User: The target is a DUF2187 domain-containing protein from Lactobacillaceae, or possibly one domain of it: MAELHVGDVVTAKKFGPFEHDFGGELEKVYENSALVLIDDYNDGDSMTVSEMNRRAVVKNDDITVIKAAPVPEPDPEEETDEDDDKK

The starting binder is an antibody Fv: VH: QVQLVQSGAEVKKPGASVKVSCKASGYTSTSGSINWVRQAPRQGLEWMGMIYLNSGRTRYAQKFKDRVTMTRDTSTSTVYMELSSLRSEDTAVYYCARLTWTPEGLRMDYWGQGTLVTVSS VL: DIVMTQTPLSLSVTPGQPASISCRSSESLVNSNGNTALYWYLHKPGQPPQLLIYLASNRFSGVPDRFSGSGSGTDFTLKISRVEAEDVGVYYCMQDKYYPLTFGGGTKVEIK

The two are predicted to dock like this:
């Protein structure tokens, strides 16, 4: 049984309007699915990604962890890496 | 066939900044990430950080987080790495490398030619 | 940060003889779905690093079959069954299970 964690970097099997598999980071984990914040997708899916506000709920069985969430340690300050500044 | 072409060598004084470019050529997509790795003289390889080409989200190694900024220009397929407050120990060859997903997993298989940055007074 | 420890620091090898390089990670590199996030690179002077082995044991395209990787968990080995002159350079292991990506300290291979 694979355990998913918020912050895991994953790939997700295509579904619905997606024509290709896509990648991102888990934003939330549910019992049987997870919310993927999409960072990496095929150009042909750009409209779909935009319409879904760069988020997709994907079934656990369709998720592959490619980089595990960081080992927790206190981050006493400032920024997290993707500082909100830009988007 | 993807090629990564980096900007030319630079000589800087301590306290200055340097901005190195990495341009993808050939058939390209906006998927994947560009990672920056450096090697100082007589030292090993050191990962500095990465930027996703699609989203522009970044991750920086803690050592560099206060001095490094990575950006991309999707219209020119170019990524930039800027390192500020340079010190002599920042003298190194800086590489960009593309990390791509395959069904077997991730790998960094396309590398730029390297950019020598020399920091001297 | 995951610490990657390579041994030995250097090898002097007679052409045609085998070489073996060890890499140890401070944590398991096995992902939850069974993949092992361990990579081997060769860095020759004047060239960018080149990928040899991905996911602990898979040879990258174009890499001669005299190179092999093995190991799981925290202990990994790169073997060169018969060292040739073109194999000279510094070998690095790397993990990409966690950010930041980290490299071993390198193993310099020379021809004796």

What does the site look like?

Expert: The structures and binding effects here all come from computation, not experiment. Antibody residues are marked HC (heavy chain) or LC (light chain) and numbered sequentially along each chain; unmarked residues are the target's.

The site spans strands and neighbouring loops. CDR-H1 and CDR-H2 face an acidic patch of Glu25, Asp39, Asp40 and Asp43. CDR-H3 rests on Thr11 and Ile66, while the light chain meets Thr64, Lys67 and Ala68.

User: In CDR-H2, HC Arg59 forms a salt bridge with Glu25. What does HC R59H do?

Expert: Predicted binding is about the same, so the starting design stays. Histidine hydrogen-bonds to Glu25, which apparently makes up for the salt bridge.

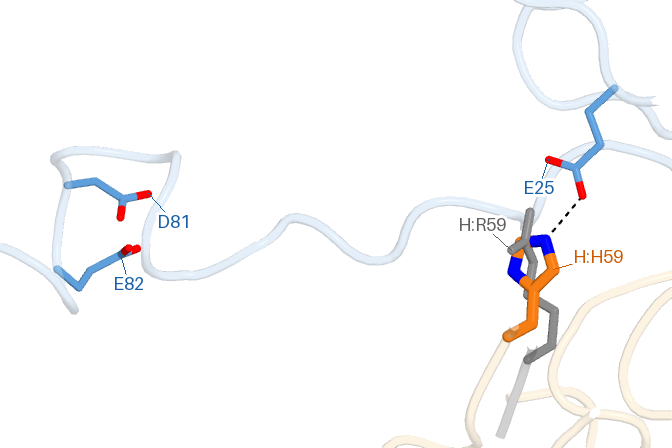
HC R59H is shown with the old side chain gray, the new one orange, and target Glu25, Asp81 and Glu82 blue. Only one of the repeated predictions is pictured each time, with dashes for its possible hydrogen bonds; the text follows the consensus of the predictions, so the two can differ.

User: What about LC N31L/D96Q? LC Asn31 in CDR-L1 grazes Val65 and Ile66, and the backbone of LC Asp96 in CDR-L3 hydrogen-bonds to Lys67.

Expert: This design is predicted to bind more weakly and is dropped. Its placement on the target is uncertain. Removing a negative charge near Lys67 may hurt, but the pair cannot show which substitution is responsible.

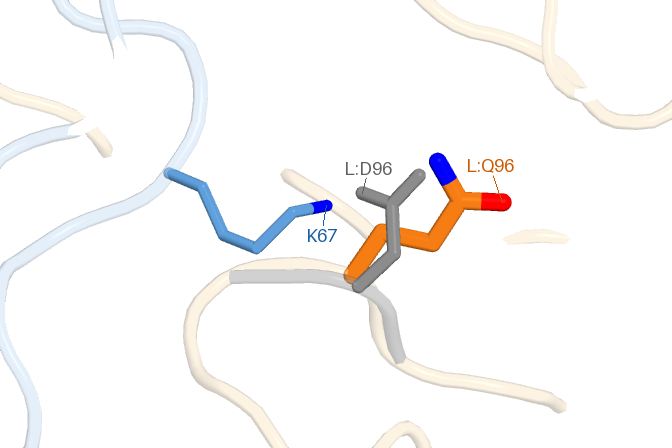
LC D96Q is laid onto the earlier pose beside target Lys67.

User: HC Thr30 in CDR-H1 hydrogen-bonds to Asp43, and LC Lys97 in CDR-L3 pairs backbone to backbone with Ala68. How does HC T30R/LC K97F fare?

Expert: It is predicted to bind more tightly and becomes the best design so far. LC Phe97 keeps the backbone bond and adds packing against Ala68. HC Arg30 only brushes Asp43, though its charge may suit the acidic patch. Either or both could supply the gain.

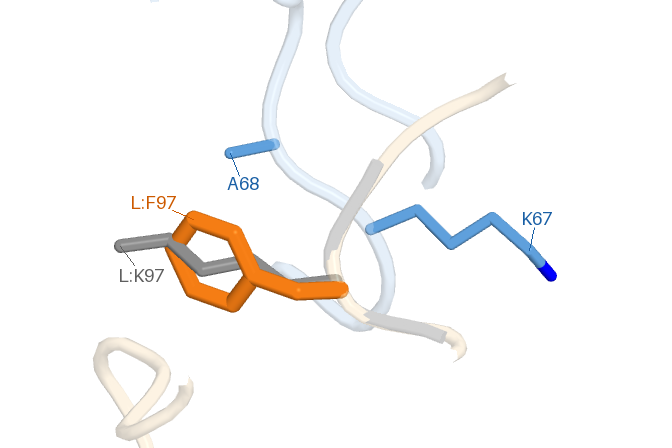
LC K97F appears with target Lys67 and Ala68.

User: Next door, LC Tyr98 lies against Ala68 and Pro70. What happens with LC Y98H?

Expert: The substitution is predicted to be harmful, so tyrosine stays. Histidine still touches Ala68 and hydrogen-bonds to its backbone, and LC Asn31 gains a bond to the Val65 backbone. Pro70 is lost, however, suggesting that a large ring against proline is worth more than those bonds.

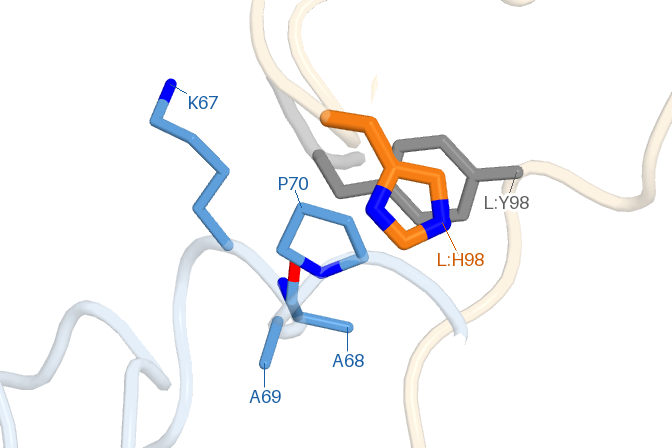
LC Y98H is drawn with target Lys67 through Pro70.

User: And HC R30D, replacing the arginine that brushes Asp43?

Expert: That design is predicted to bind far more weakly, and arginine is retained. No reliable pose emerges, but repulsion between the new carboxylate and Asp43 is a plausible cause.

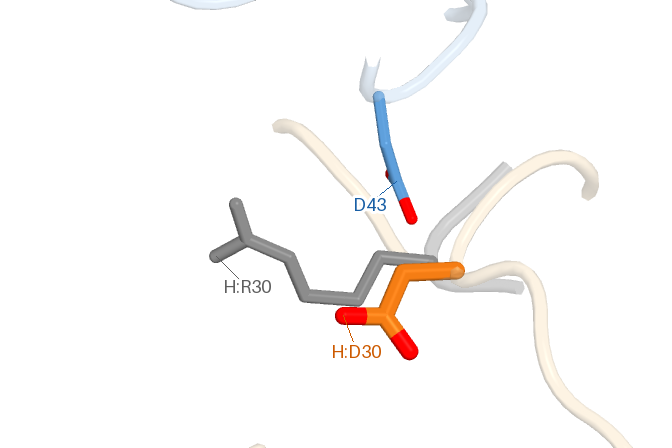
HC R30D is shown near target Asp43.

User: HC Leu99 in CDR-H3 makes only glancing contact with Lys67. What does HC L99E change?

Expert: With glutamate, the antibody is predicted to bind far more tightly, making this the best design so far. HC Glu99 forms a salt bridge with Lys67. The gain probably comes from giving the lysine's charged tip a partner, which leucine cannot provide.

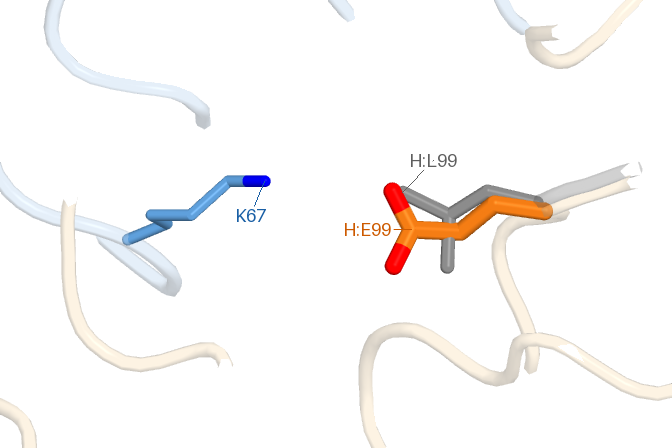
HC L99E appears beside target Lys67, with the old binder laid onto the new pose.

User: HC Gly32 in CDR-H1 now shares a backbone hydrogen bond with Asp39. How about HC G32R?

Expert: It is predicted to be very harmful, so glycine stays. Arginine packs against Asp40 and forms a salt bridge with it, but HC Leu106 loses contact with Lys67. A bulky side chain here may disturb the wider fit despite its complementary charge.

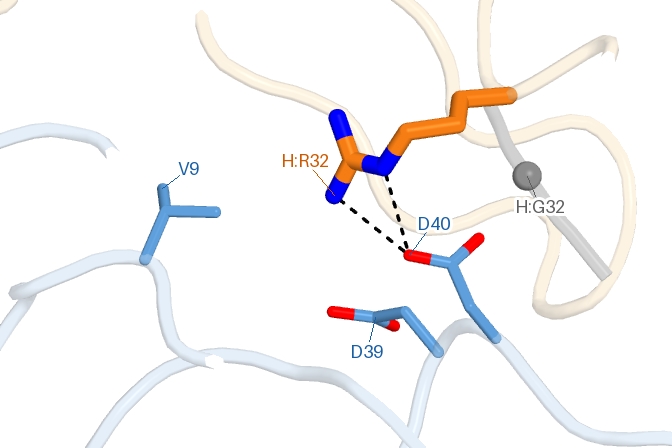
HC G32R is drawn with target Val9, Asp39 and Asp40.

User: LC Tyr99 in CDR-L3 hydrogen-bonds to Lys67 and rests against both Lys67 and Pro70. What follows from LC Y99Q?

Expert: The design is predicted to bind more weakly and is set aside. Glutamine keeps Pro70 but loses both interactions with Lys67, which likely accounts for the cost.

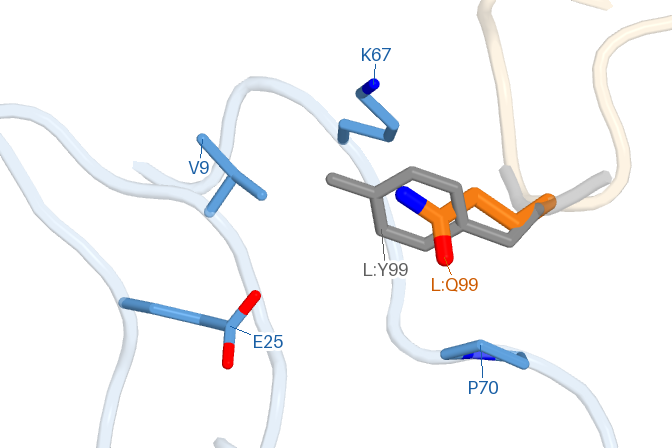
LC Y99Q appears with target Val9, Glu25, Lys67 and Pro70.

User: What about HC Y27H/Y52R? HC Tyr27 in CDR-H1 has no consistent target contact, while HC Tyr52 in CDR-H2 hydrogen-bonds to Glu25 and lies against it and Asp39.

Expert: The pair is predicted to be harmless, but brings no gain and is not kept. HC His27 also lacks a lasting contact, while HC Arg52 forms salt bridges with Glu25 and Asp39. The pose shifts, giving HC Ser31, HC Gly32 and HC Trp101 new contacts with Asp39. Meanwhile HC Asn54 loses Tyr41, HC Ser55 its bond to Asp39, and HC Arg59 its bridge to Glu25. Gains and losses seem to cancel.

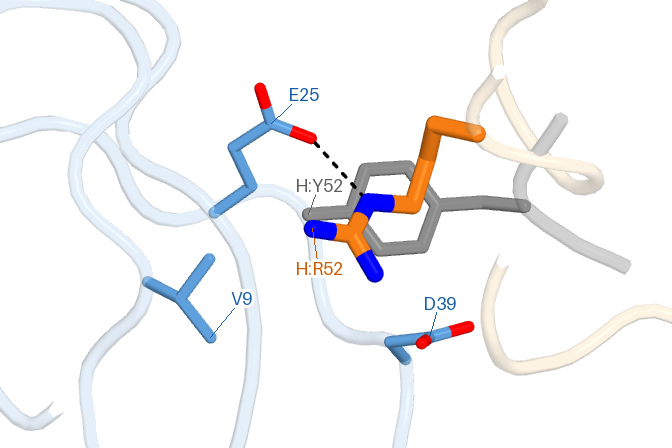
HC Y52R is shown with target Val9, Glu25 and Asp39.

User: Returning to LC Tyr99, against Lys67 and Pro70, what does LC Y99W do?

Expert: Predicted binding is essentially unchanged, and tyrosine remains. Tryptophan covers Lys67, Pro70 and Val9, and HC Leu106 also reaches Val9. This broader packing may offset losing both the hydrogen bond to Lys67 and the HC Glu99 salt bridge.

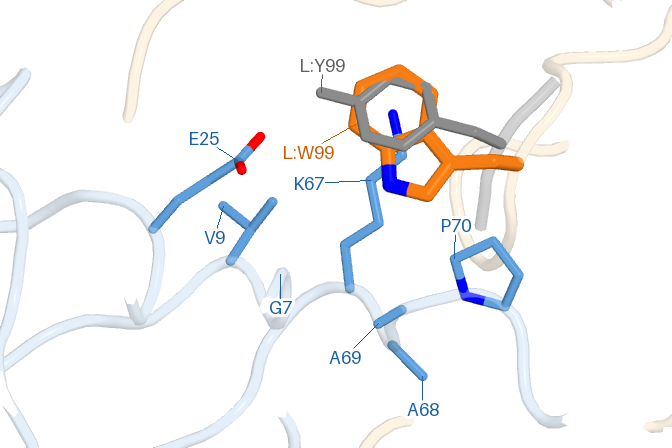
LC Y99W is drawn among target residues including Val9, Lys67 and Pro70.

User: HC S31F/LC Y99M changes that tyrosine along with a CDR-H1 serine that hydrogen-bonds to the Tyr41 backbone. What is the result?

Expert: Together they are predicted to be harmful, and neither is kept. HC Phe31 leans on Tyr41, LC Met99 touches Lys67 and Pro70, and LC Phe97 gains Val65 and Ile66. The added packing apparently fails to repay two lost hydrogen bonds, though each substitution's share is unclear.

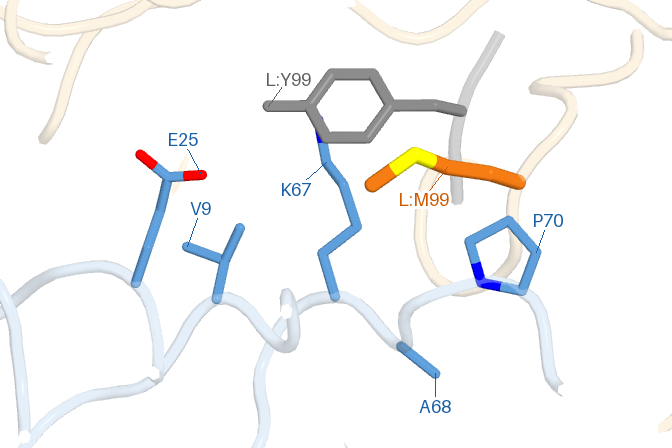
LC Y99M appears among target residues including Lys67, Ala68 and Pro70.

User: And HC L106D/LC Y99I? Besides the same tyrosine, it replaces the CDR-H3 leucine lying on Ile66 and Lys67.

Expert: This design is predicted to bind far more weakly and is discarded. Its contacts cannot be assigned with confidence. Aspartate may suit the nonpolar Ile66 poorly, and isoleucine lacks tyrosine's ring and hydroxyl, so either could contribute.

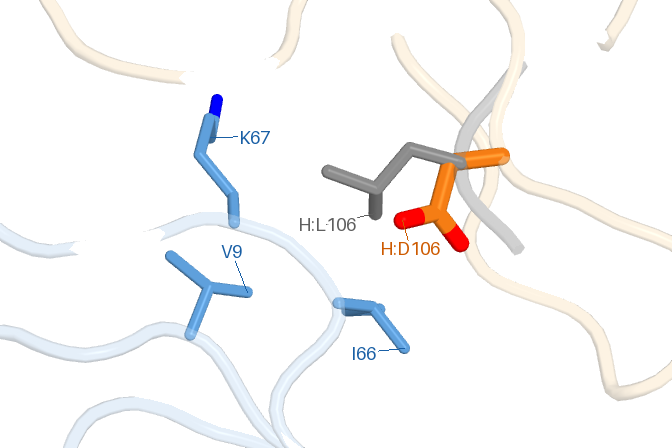
HC L106D is laid onto the earlier pose with target Val9, Ile66 and Lys67.

User: What about LC Y99F alone, which keeps the ring without the hydroxyl that bonds to Lys67?

Expert: It is predicted to be very harmful, so tyrosine stays. Phenylalanine touches Lys67 but loses both the hydrogen bond and Pro70. Glutamine and tryptophan keep Pro70 and fare better, so the double loss may matter, although the contacts do not fully explain so large a drop.

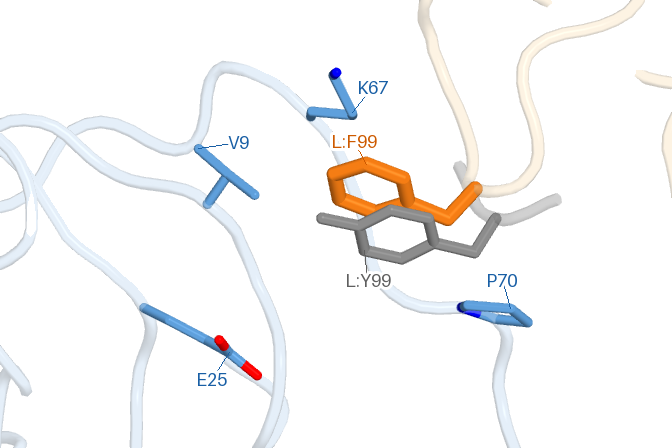
LC Y99F is shown with target Val9, Glu25, Lys67 and Pro70.

User: HC Trp101 in CDR-H3 now touches Val9, Gly23, Gly24, Asp39, Asp40 and Ile66, and hydrogen-bonds to the Val10 backbone. LC Asn31 touches Ile66 and bonds to its backbone. How does HC W101K/LC N31W do?

Expert: The antibody is predicted to bind far more weakly, and the pair is dropped. HC Lys101 meets only Thr11, while LC Trp31 keeps Ile66 without the hydrogen bond. HC Leu106 also loses Lys67, and LC Asn33 loses Thr64. Removing the broad HC Trp101 ring is a likely cause, but its effect is not isolated.

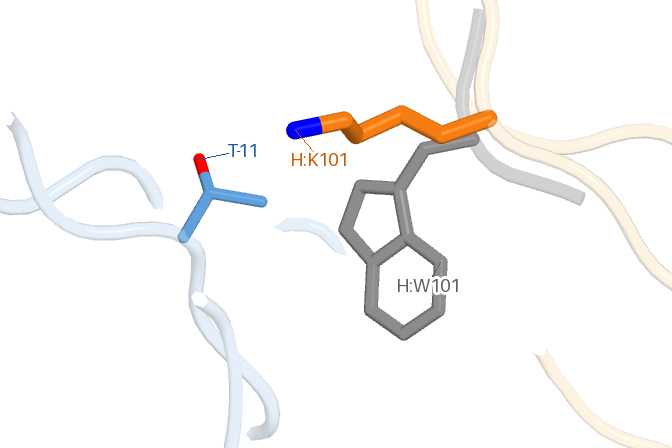
HC W101K appears beside target Thr11, with the old binder laid onto the new pose.

User: What about HC N54I/G105L? HC Asn54 in CDR-H2 hydrogen-bonds to the Ile38 backbone and touches Asp39 and Tyr41, while HC Gly105 in CDR-H3 skims Ile66.

Expert: This combination is predicted to be very harmful and is not kept. The pose is unresolved, so a lost hydrogen bond and crowding where the glycine sat are only possibilities.

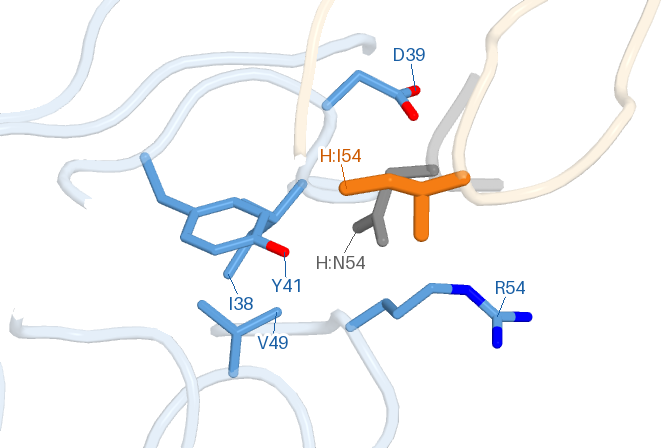
HC N54I is laid onto the earlier pose near target Ile38, Asp39 and Tyr41.

User: And HC N54S alone, at that same contact with Ile38, Asp39 and Tyr41?

Expert: With serine, the design is predicted to bind more weakly, so asparagine stays. Serine scarcely reaches Ile38, Asp39 and target Arg54. Though polar, it is probably too short to reproduce asparagine's bond and packing.

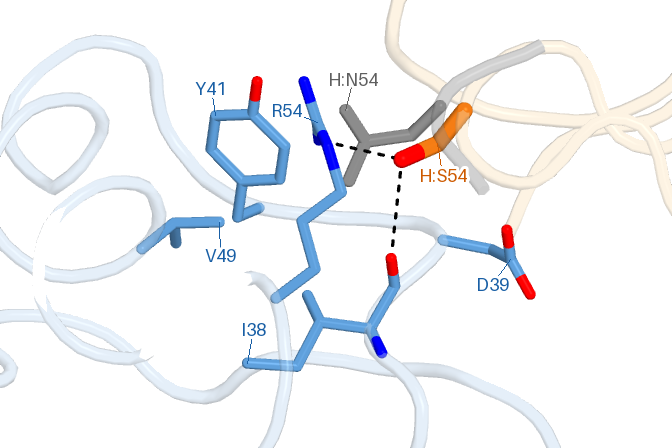
HC N54S is drawn with target Ile38, Asp39, Tyr41, Val49 and Arg54.

User: LC Phe97 holds Ala68 through a backbone hydrogen bond. What does LC F97R do?

Expert: It is predicted to be harmful, and phenylalanine is retained. The backbone bond survives, and HC Asn54 even gains a hydrogen bond to target Arg54, so the contacts do not explain the loss. A positive charge near Lys67 may be unfavorable, which would also fit the earlier lysine here.

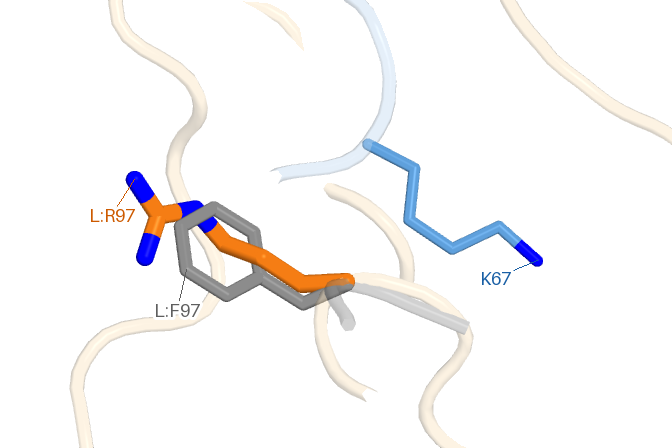
LC F97R is shown beside target Lys67.

User: What about LC N31L on its own, replacing the asparagine that touches Ile66 and bonds to its backbone?

Expert: It is predicted to be helpful, giving the best design so far. Leucine gives up the hydrogen bond but packs against Ile66 and Lys67, probably suiting their hydrocarbon portions. This points to LC D96Q as the problem in the earlier pair, although the background has since changed.

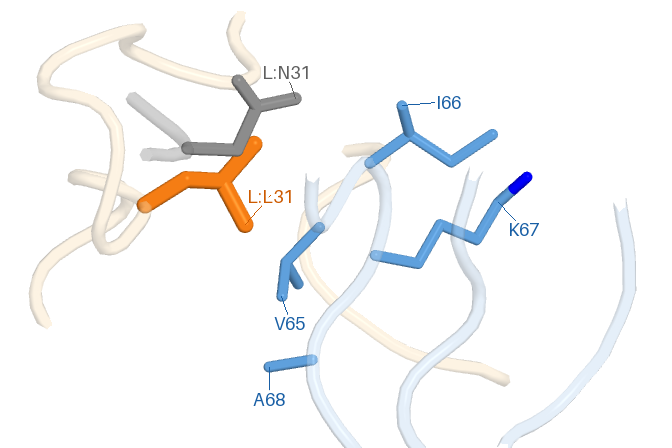
LC N31L appears with target Val65 through Ala68.

User: Which design is best overall?

Expert: The one carrying HC T30R/L99E and LC N31L/K97F. It is predicted to bind far more tightly than the start, with a confidently modelled interface.

Its sequence is: VH: QVQLVQSGAEVKKPGASVKVSCKASGYTSRSGSINWVRQAPRQGLEWMGMIYLNSGRTRYAQKFKDRVTMTRDTSTSTVYMELSSLRSEDTAVYYCARETWTPEGLRMDYWGQGTLVTVSS VL: DIVMTQTPLSLSVTPGQPASISCRSSESLVLSNGNTALYWYLHKPGQPPQLLIYLASNRFSGVPDRFSGSGSGTDFTLKISRVEAEDVGVYYCMQDFYYPLTFGGGTKVEIK

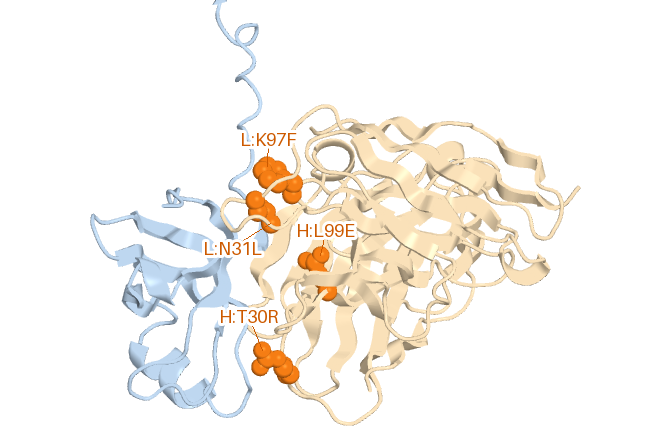
The whole complex shows the target in pale blue and the binder in pale orange, with side chains that differ from the start as orange spheres.

User: What does this target want from a binder?

Expert: The predictions favor surrounding Lys67 with acidic partners and packing. In the best design, HC Glu99 and LC Asp96 form salt bridges with it, while HC Leu106 and LC Leu31 cover it and Ile66. Large rings suit the nearby surface: HC Trp101 on Thr11 and Ile66, LC Phe97 on Ala68, and LC Tyr98 on Pro70 and Val71. At LC position 99, tyrosine and tryptophan do about equally well.

At the acidic patch, they favor positive and polar side chains. HC Arg57 pairs with Glu25 and Asp39, arginine or histidine at HC position 59 meets Glu25, HC Ser55 bonds to Asp39, and HC Asn54 rests on Tyr41.

They disfavor aspartate at HC position 30, arginine in place of HC Gly32 or LC Phe97, shortening HC Asn54, histidine for LC Tyr98, and phenylalanine or glutamine for LC Tyr99. A new salt bridge or hydrogen bond is most likely to improve predicted binding when the existing contacts survive.